Designing a minibinder against RecX

The target was the regulatory protein RecX from Chloroflexota, or possibly one domain of it. The binder was an 86-residue helical miniprotein.

Target sequence: MTTSYDPNKTTERAFLEAIKYISYRPRTEHETRTKLLKSNFQSKVVETTITRCYENNLLNDHQFATLWVESRSNSNPKSIFLIKRELMEKGINREISTAATQSISDEQNIIKATHKKSRSIRHLSKDQFNKKLTNHLLRKGFNIHLIQKVTCEAWTNRNNN

Starting binder: MSEEKSEEKSEIRKTVEEIAAKALERIEKFLEEEEDPKEFLKFINEARAKLRKLADKHPDKEEADAMARAVKVLSNIFFEVFRALR

The predicted pose of the binder on its target:
């Protein structure tokens, strides 16, 4: 047989595929490993490629989780429960997810979410305002007890900056 | 030659490094609010697409490592956008 398998060429192809995959958006280690396995690279090649990704700072699950949590606390405020579920769906393990969310609280995040939503609906009647705000906060994963606390004064404060 | 001449950068490597340099310059303008967010995101998405096309040209190891560095820059920019939103 004149055809030969070149391990260096296969390892390079796996790394290029990882580069392409990550170039669409930041990825977790789990997402990247899964992608390479689905591309039929052997486990040994996949693990070598993951190591090379770390050496090139392309993967960092701690950094991913920290930045994800920061985004979901400031620009799109969500509950800790929903943030952790999103991280789990990305393949971040429980220990990293818990560490990344230690610096935030549902009490702080719901205030941010309420303020942002109230600005966009402040023109509505009280009944419609309260209904839309409550539904919004439910979709952001906050518990009903906390929602009731913030909605109690949100109408009155809807024009505050 | 008494010294190995500096190897001239390949076309792929030059393009990759230019993409990274421009992205770093553009993020500064975005953070200073001097650029339309839609135009900034269009630039970043085009940069990502260009890197993917270069990966299909079978870059050598040195070129692939340069592409990895550019992808890292673009990944950091992705998260900087989230930090800039308050």
């Amino acid at each position: 047989m004149t055809t030969s398998y070149d391990p260096n060429k296969t390892t390079e192809r796996a790394f290029l595929e990882a580069i392409k995959y990550i170039s669409y958006r930041p990825r977790t280690e789990h997402e990247t490993r899964t992608k390479l396995l689905k591309s039929n690279f052997q486990s040994k090649v996949v693990e070598t490629t993951i190591t090379r990704c770390y050496e090139n700072n392309l993967l960092n699950d701690h950094q991913f989780a920290t930045l994800w949590v920061e985004s979901r606390s400031n620009s799109n405020p969500k509950s800790i429960f929903l943030i952790k579920r999103e991280l789990m769906e990305k393949g971040i393990n429980r220990e990293i997810s818990t560490a990344a969310t230690q610096s935030i609280s549902d009490e702080q995040n719901i205030i941010k979410a309420t303020h942002k939503k109230s600005r966009s609906i402040r023109h509505l009647s009280k009944d419609q305002f309260n209904k839309k705000l409550t539904n919004h906060l439910l979709r952001k994963g906050f518990n009903i007890h906390l929602i009731q606390k913030v909605t109690c004064e949100a109408w009155t404060n809807r024009n505050n900056n | 030659m008494s010294e190995e001449k500096s190897e001239e950068k390949s076309e792929i490597r030059k393009t990759v490094e230019e993409i990274a340099a421009k992205a770093l310059e553009r993020i500064e303008k975005f953070l200073e609010e001097e650029e339309d967010p839609k135009e900034f995101l269009k630039f970043i998405n085009e940069a990502r697409a260009k890197l993917r096309k270069l990966a299909d040209k079978h870059p050598d190891k040195e070129e692939a490592d340069a592409m990895a560095r550019a992808v890292k820059v673009l990944s950091n920019i992705f998260f900087e956008v989230f930090r800039a939103l308050r």

The site was mostly helical. On the target, nonpolar F15, L16, I19, I22 and L58 lay among polar and charged residues such as K20, S23, R52 and N56, and the surface continued past P26 to F64, L67, W68, E70 and S71. Binding was never measured: every structure and effect here came from a computational prediction.

Each round mutated the working design, meaning the best binder up to that point, and was compared with it. Residues belong to the binder unless marked as the target's.

Round 1. Changing L to W at position 85 made predicted affinity fall sharply. L85, near the end of helix 3, had no consistent contact with the target, yet the variant could not be placed with confidence. The contacts did not explain this, and the mutation was dropped.

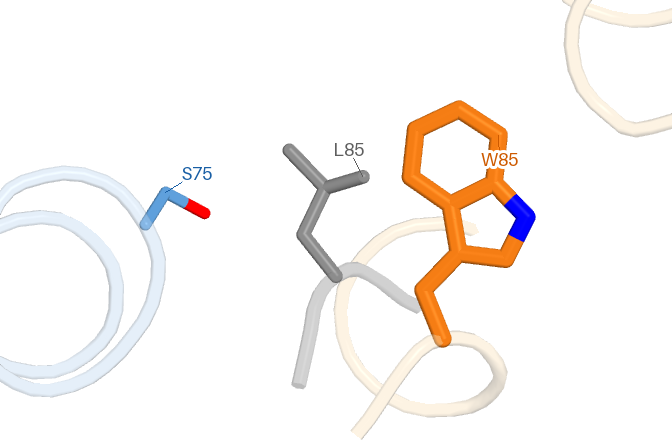
L to W at position 85 near target S75, with the old side chain gray, the new one orange and target residues blue. The close-ups each come from a single predicted structure, whose polar contacts are dashed; the discussion ignores those that don't recur across predictions.

Round 2. R to G at position 52, A to G at position 64 and R to E at position 83 were together predicted to destabilize the complex greatly. Glycine in helix 2 gave up the arginine's hydrogen bond to target Y24, and G64 only grazed target F15, where alanine had rested. E83 replaced a salt bridge to target E70 with a like charge. Any of these could have hurt, as could glycine's tendency to loosen helices, and none was kept.

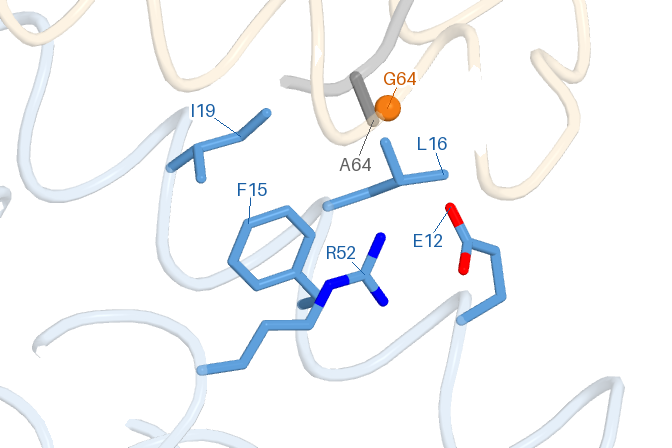
A to G at position 64, with target E12, F15, L16, I19 and R52.

Round 3. Predicted affinity fell steeply with D to E at position 65 and V to W at position 71, both in helix 3. D65 had formed a salt bridge with target R52, and V71 had nestled against target I22, S23 and L58. No reliable binding mode remained, perhaps because tryptophan was too large for that space. The pair was discarded.

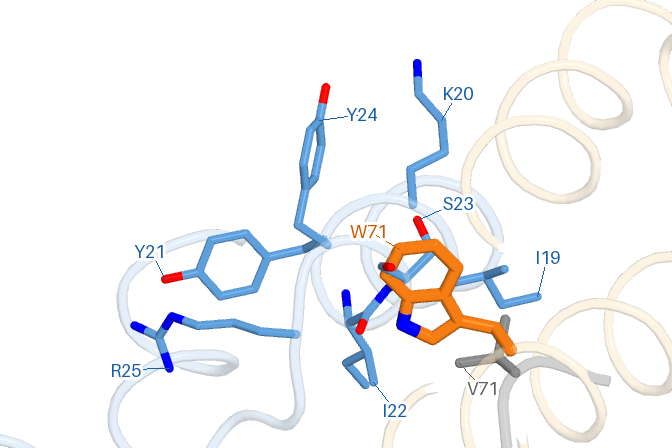
V to W at position 71, overlaid on the earlier pose near target I19, I22 and S23.

Round 4. A single mutation, K to E at position 61, was predicted to destabilize the complex severely. K61, early in helix 3, had lain against target R52. Glutamate might seem a natural partner for arginine, but the variant's placement was uncertain and it was not retained.

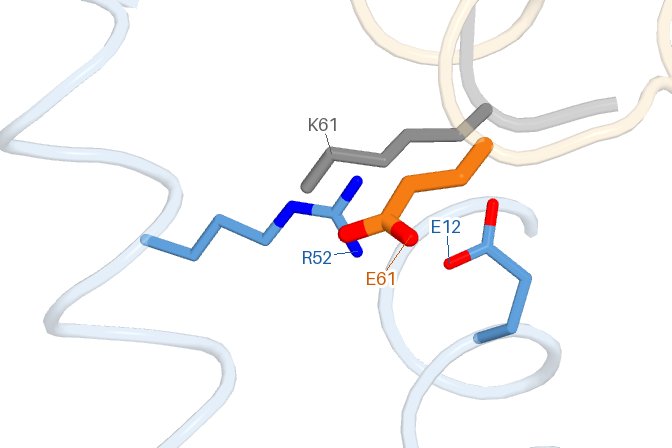
K to E at position 61, with target E12 and R52.

Round 5. With A to V at position 68, K to R at position 72 and L to P at position 85, predicted affinity fell a long way. A68 had fitted against target F15, N56 and L58, and K72 against target N57. The variant had no dependable pose and was set aside. Valine may have crowded the interface, or proline may have disturbed the end of the helix.

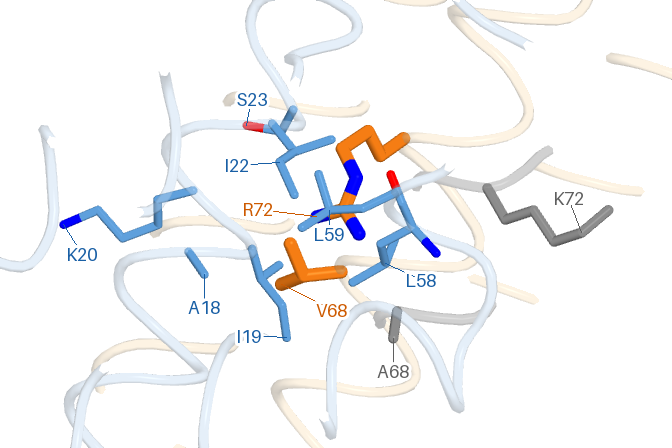
A to V at position 68 and K to R at position 72, overlaid on the earlier pose near target I19, I22 and L58.

Round 6. K to E at position 61, F to Y at position 78 and R to E at position 86 made predicted affinity fall, and the working design stayed. E61 made a backbone hydrogen bond with target R52, while Y78 kept little of phenylalanine's contact with target P26. The terminal E86 merely brushed the target, and R48, F79 and R83 each lost packing. Why E61 did less damage in this company than alone was unclear.

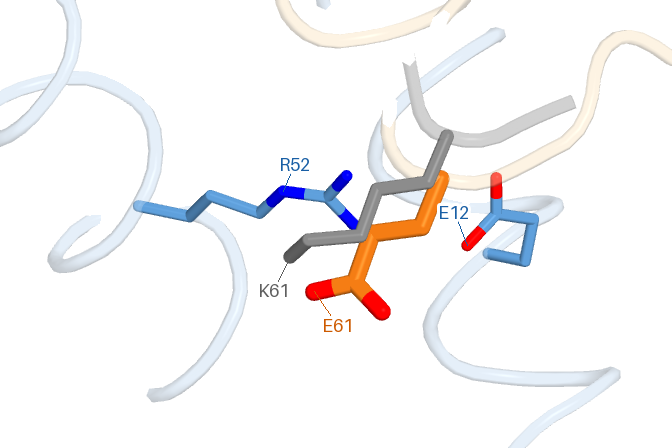
K to E at position 61, beside target E12 and R52.

Round 7. The combination of D to Y at position 56 and F to L at position 78 was predicted to be strongly destabilizing. It removed the acid that paired with target K20 and the ring that met target P26. Without a trustworthy pose, the effects could not be separated, and both mutations were dropped.

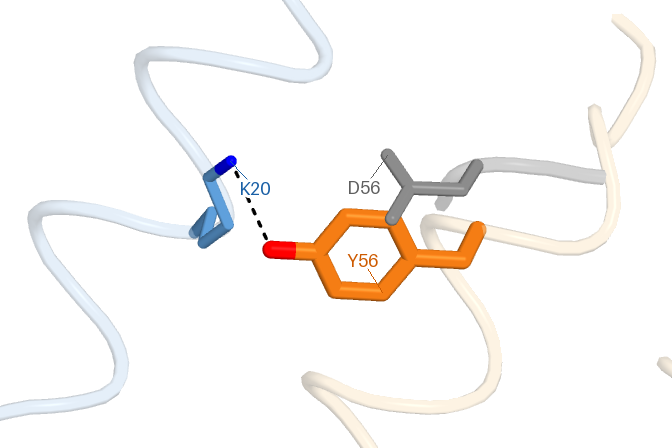
D to Y at position 56, with target K20.

Round 8. After V to M at position 71 and L to M at position 85, predicted affinity fell heavily. The variant could not be docked confidently and was left behind. As in round 3, a larger residue had replaced V71, hinting at limited room beside target I22 and L58, although position 85 could also have been responsible.

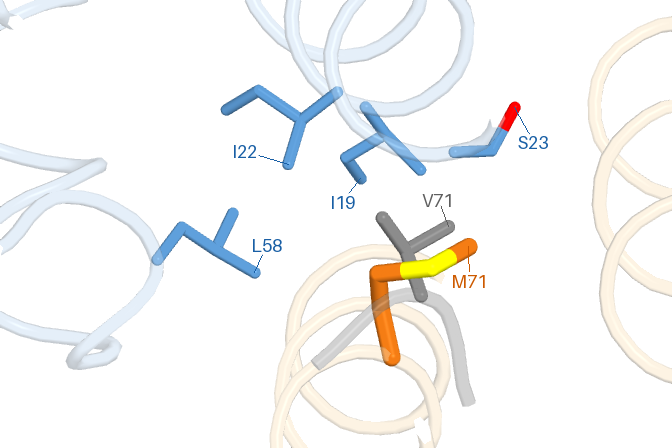
V to M at position 71, with target I19, I22, S23 and L58.

Round 9. A to Y at position 68 with F to V at position 78 was predicted to destabilize the complex badly. No credible pose emerged, and neither mutation survived. Tyrosine probably needed more space than alanine had occupied beside target F15 and L58, while valine offered less surface for target P26.

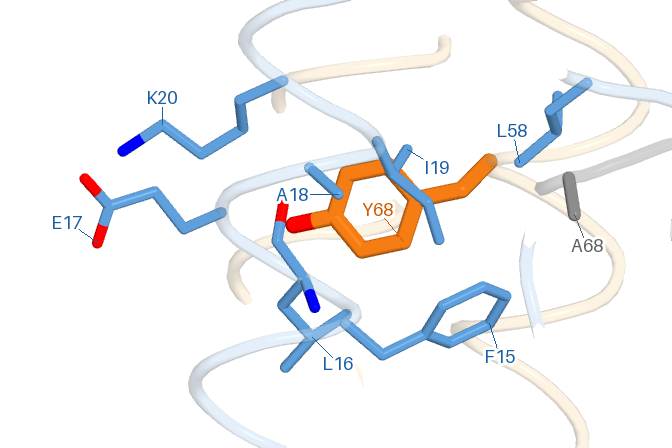
A to Y at position 68, overlaid on the earlier pose near target F15, I19 and L58.

Round 10. K to R at position 72, F to I at position 82 and L to A at position 85 brought another large fall in predicted affinity. F82 had leaned on target S71, and β-branched isoleucine was a poor copy of its flat ring. The binder's position became too uncertain to single out a cause, and the set was rejected.

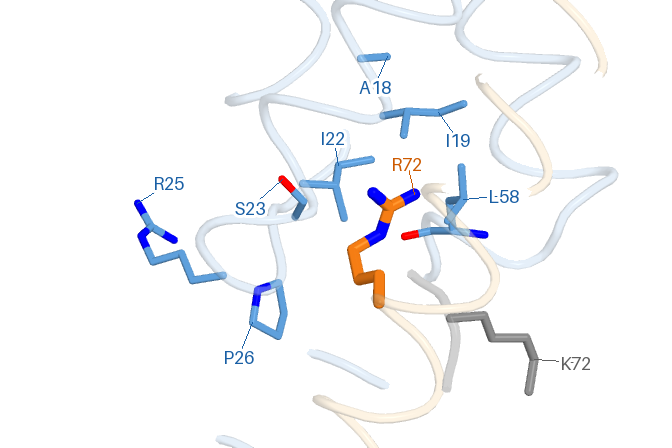
K to R at position 72, overlaid on the earlier pose near target I22, S23 and L58.

Round 11. With K to A at position 72, predicted affinity rose. Alanine still touched target N57, so the long charged chain was unnecessary for that contact. R52 gained a hydrogen bond to the backbone of target S23, D65 gained one to target N56, and A68 reached target I19. Farther along helix 3, F78 and F79 lost packing and R83 lost its salt bridge. The smaller residue may have let the middle of the interface settle closer. This became the working design.

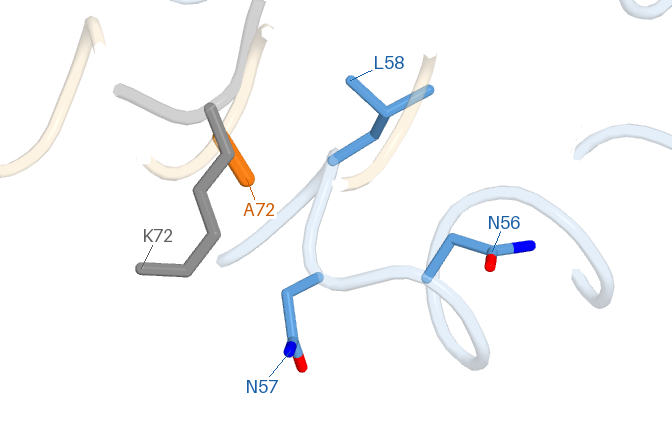
K to A at position 72, with target N56, N57 and L58.

Round 12. R to W at position 52, S to V at position 75 and F to V at position 79 left predicted affinity essentially unchanged. W52 traded hydrogen bonds to target S23 for contact with target I19, V75 reached target I22 and P26, and V79 met target L67. R48 picked up a hydrogen bond to the backbone of target S23, but D56 lost its salt bridge to target K20. Gains and losses apparently balanced, and the mutations were not adopted.

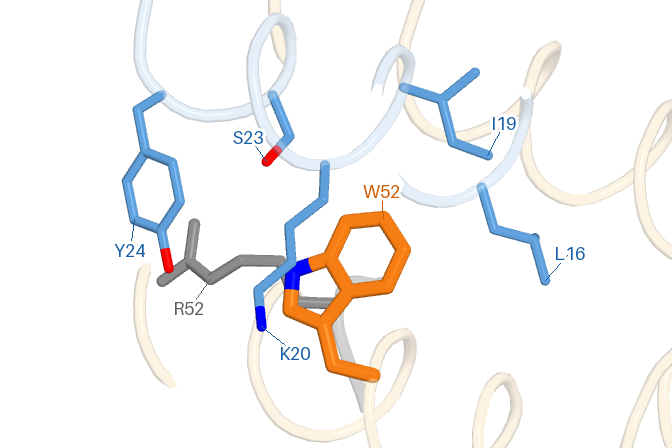
R to W at position 52, with target I19, K20, S23 and Y24.

Round 13. D to M at position 65 and A to I at position 68 were predicted to destabilize the complex substantially. Methionine could replace neither the salt bridge to target R52 nor the hydrogen bond to target N56, and isoleucine added bulk where alanine had fitted closely. Either might explain the lack of a convincing pose. Both were discarded.

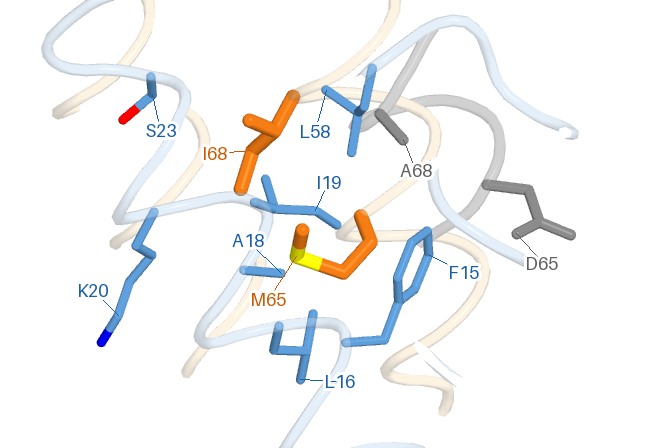
D to M at position 65 and A to I at position 68, overlaid on the earlier pose near target F15, I19 and L58.

Round 14. Predicted affinity fell sharply with R to D at position 52, D to Y at position 65 and S to M at position 75. The arginine that bonded to target S23 and the aspartate that held target R52 and N56 disappeared together, plausibly stripping polar anchors from both helices. The variant had no reliable placement and was abandoned.

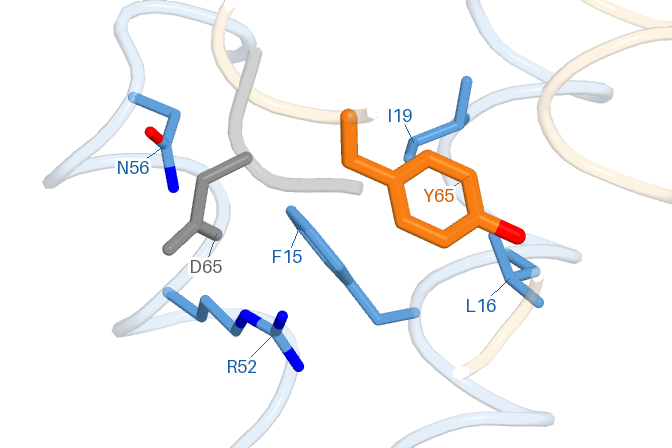
D to Y at position 65, overlaid on the earlier pose near target F15, R52 and N56.

Round 15. H to D at position 58 and R to K at position 83 were predicted to stabilize the complex. Position 58, in the loop before helix 3, made no steady contact in either form. K83 lay against target E70, which arginine had by then only skimmed. That closer fit may have helped, though an indirect effect of the loop was also possible. Both mutations entered the working design.

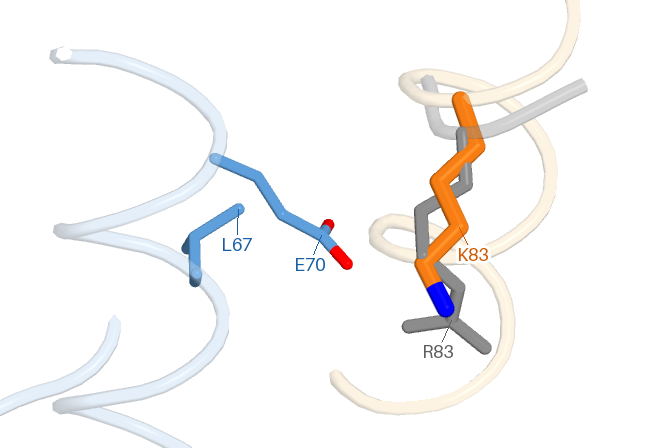
R to K at position 83, with target L67 and E70.

Round 16. Predicted affinity rose with S to N at position 75, F to W at position 78 and R to N at position 86. Neither S75 nor F78 had been engaging the target steadily. Now N75 hydrogen-bonded to the backbone of target I22, and both N75 and W78 pressed against target P26. R52 also regained its hydrogen bond to target Y24. The longer amide and broader ring seemed to bridge a gap, outweighing the salt bridge to target E70 lost with R86. All three were carried forward.

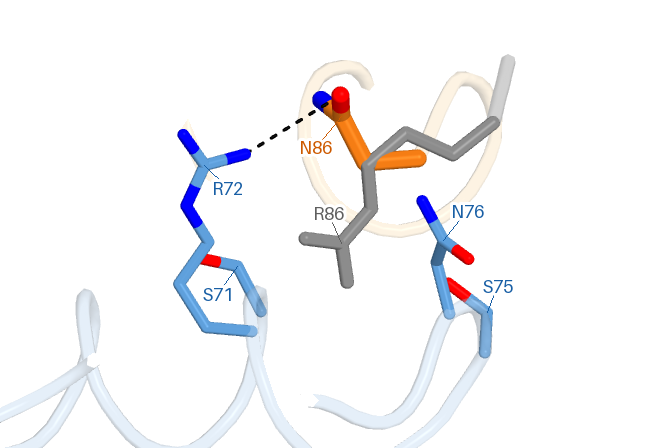
R to N at position 86, with the old binder overlaid on the new pose near target S71, R72, S75 and N76.

Round 17. A to T at position 20 had no clear effect on predicted affinity. Neither residue at this helix 1 position engaged the target, which fitted the result, and alanine stayed.

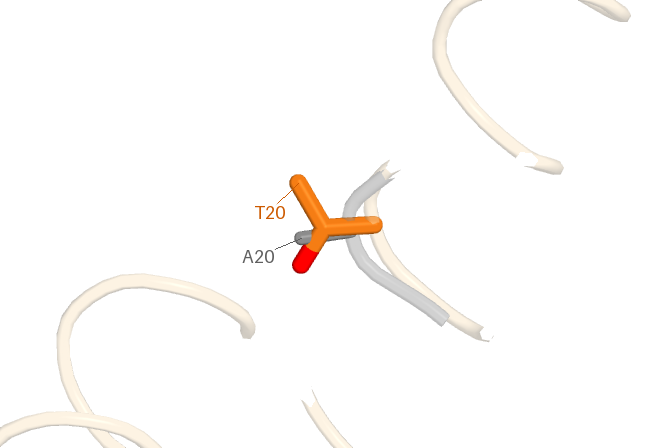
A to T at position 20, with no target residue close enough to draw.

Round 18. P to K at position 59, K to Y at position 61 and D to Q at position 65 were predicted to destabilize the complex greatly. K59 still touched target L16, but Y61 lacked the backbone hydrogen bond K61 had made with target R52. Q65 hydrogen-bonded to target R52 and N56 but, being neutral, could not form the salt bridge. The binder's own R52 also lost hydrogen bonds to target S23 and Y24. This thinner polar network probably contributed, and the mutations were dropped.

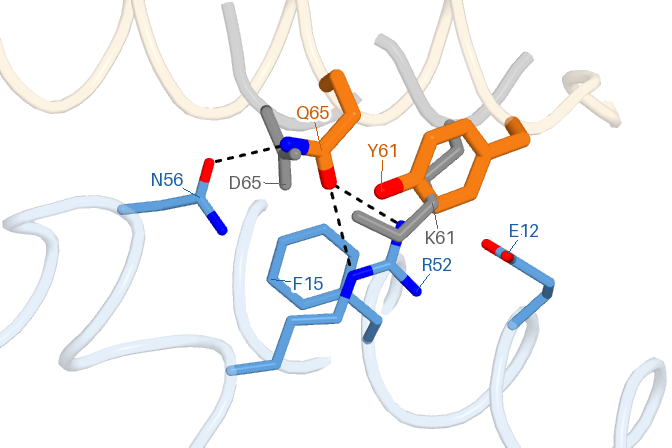
K to Y at position 61 and D to Q at position 65, with target E12, F15, R52 and N56.

The best design overall came from round 16 and carried D58, A72, N75, W78, K83 and N86. Its predicted affinity was far above that of the start, and its interface was modelled with confidence.

Final binder: MSEEKSEEKSEIRKTVEEIAAKALERIEKFLEEEEDPKEFLKFINEARAKLRKLADKDPDKEEADAMARAVAVLNNIWFEVFKALN

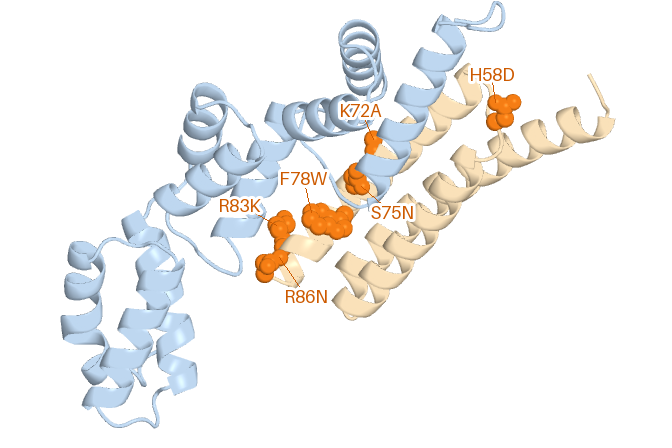
The final complex, with the target pale blue, the binder pale orange and side chains that differ from the start as orange spheres.

The predictions favored compact residues along the middle of helix 3: A64 and A68 against target F15, V71 against target I22 and L58, and A72 beside target N57. Around these, they favored D65 for target R52 and N56, and K61 alongside target R52. In helix 2, R48 and R52 bonded to target S23 and Y24 and D56 paired with target K20, although one variant did without R52 and that salt bridge at no clear cost. Toward the binder's end, the favored arrangement had N75 reaching the backbone of target I22, aromatic W78 and F79 over target P26, F82 against target W68 and S71, and lysine at position 83.

The predictions disfavored tryptophan at position 85 and glutamate at position 61, each tested alone. They also disfavored every variant that enlarged position 68 or 71, replaced D65 or put arginine at position 72, though those mutations always came with others.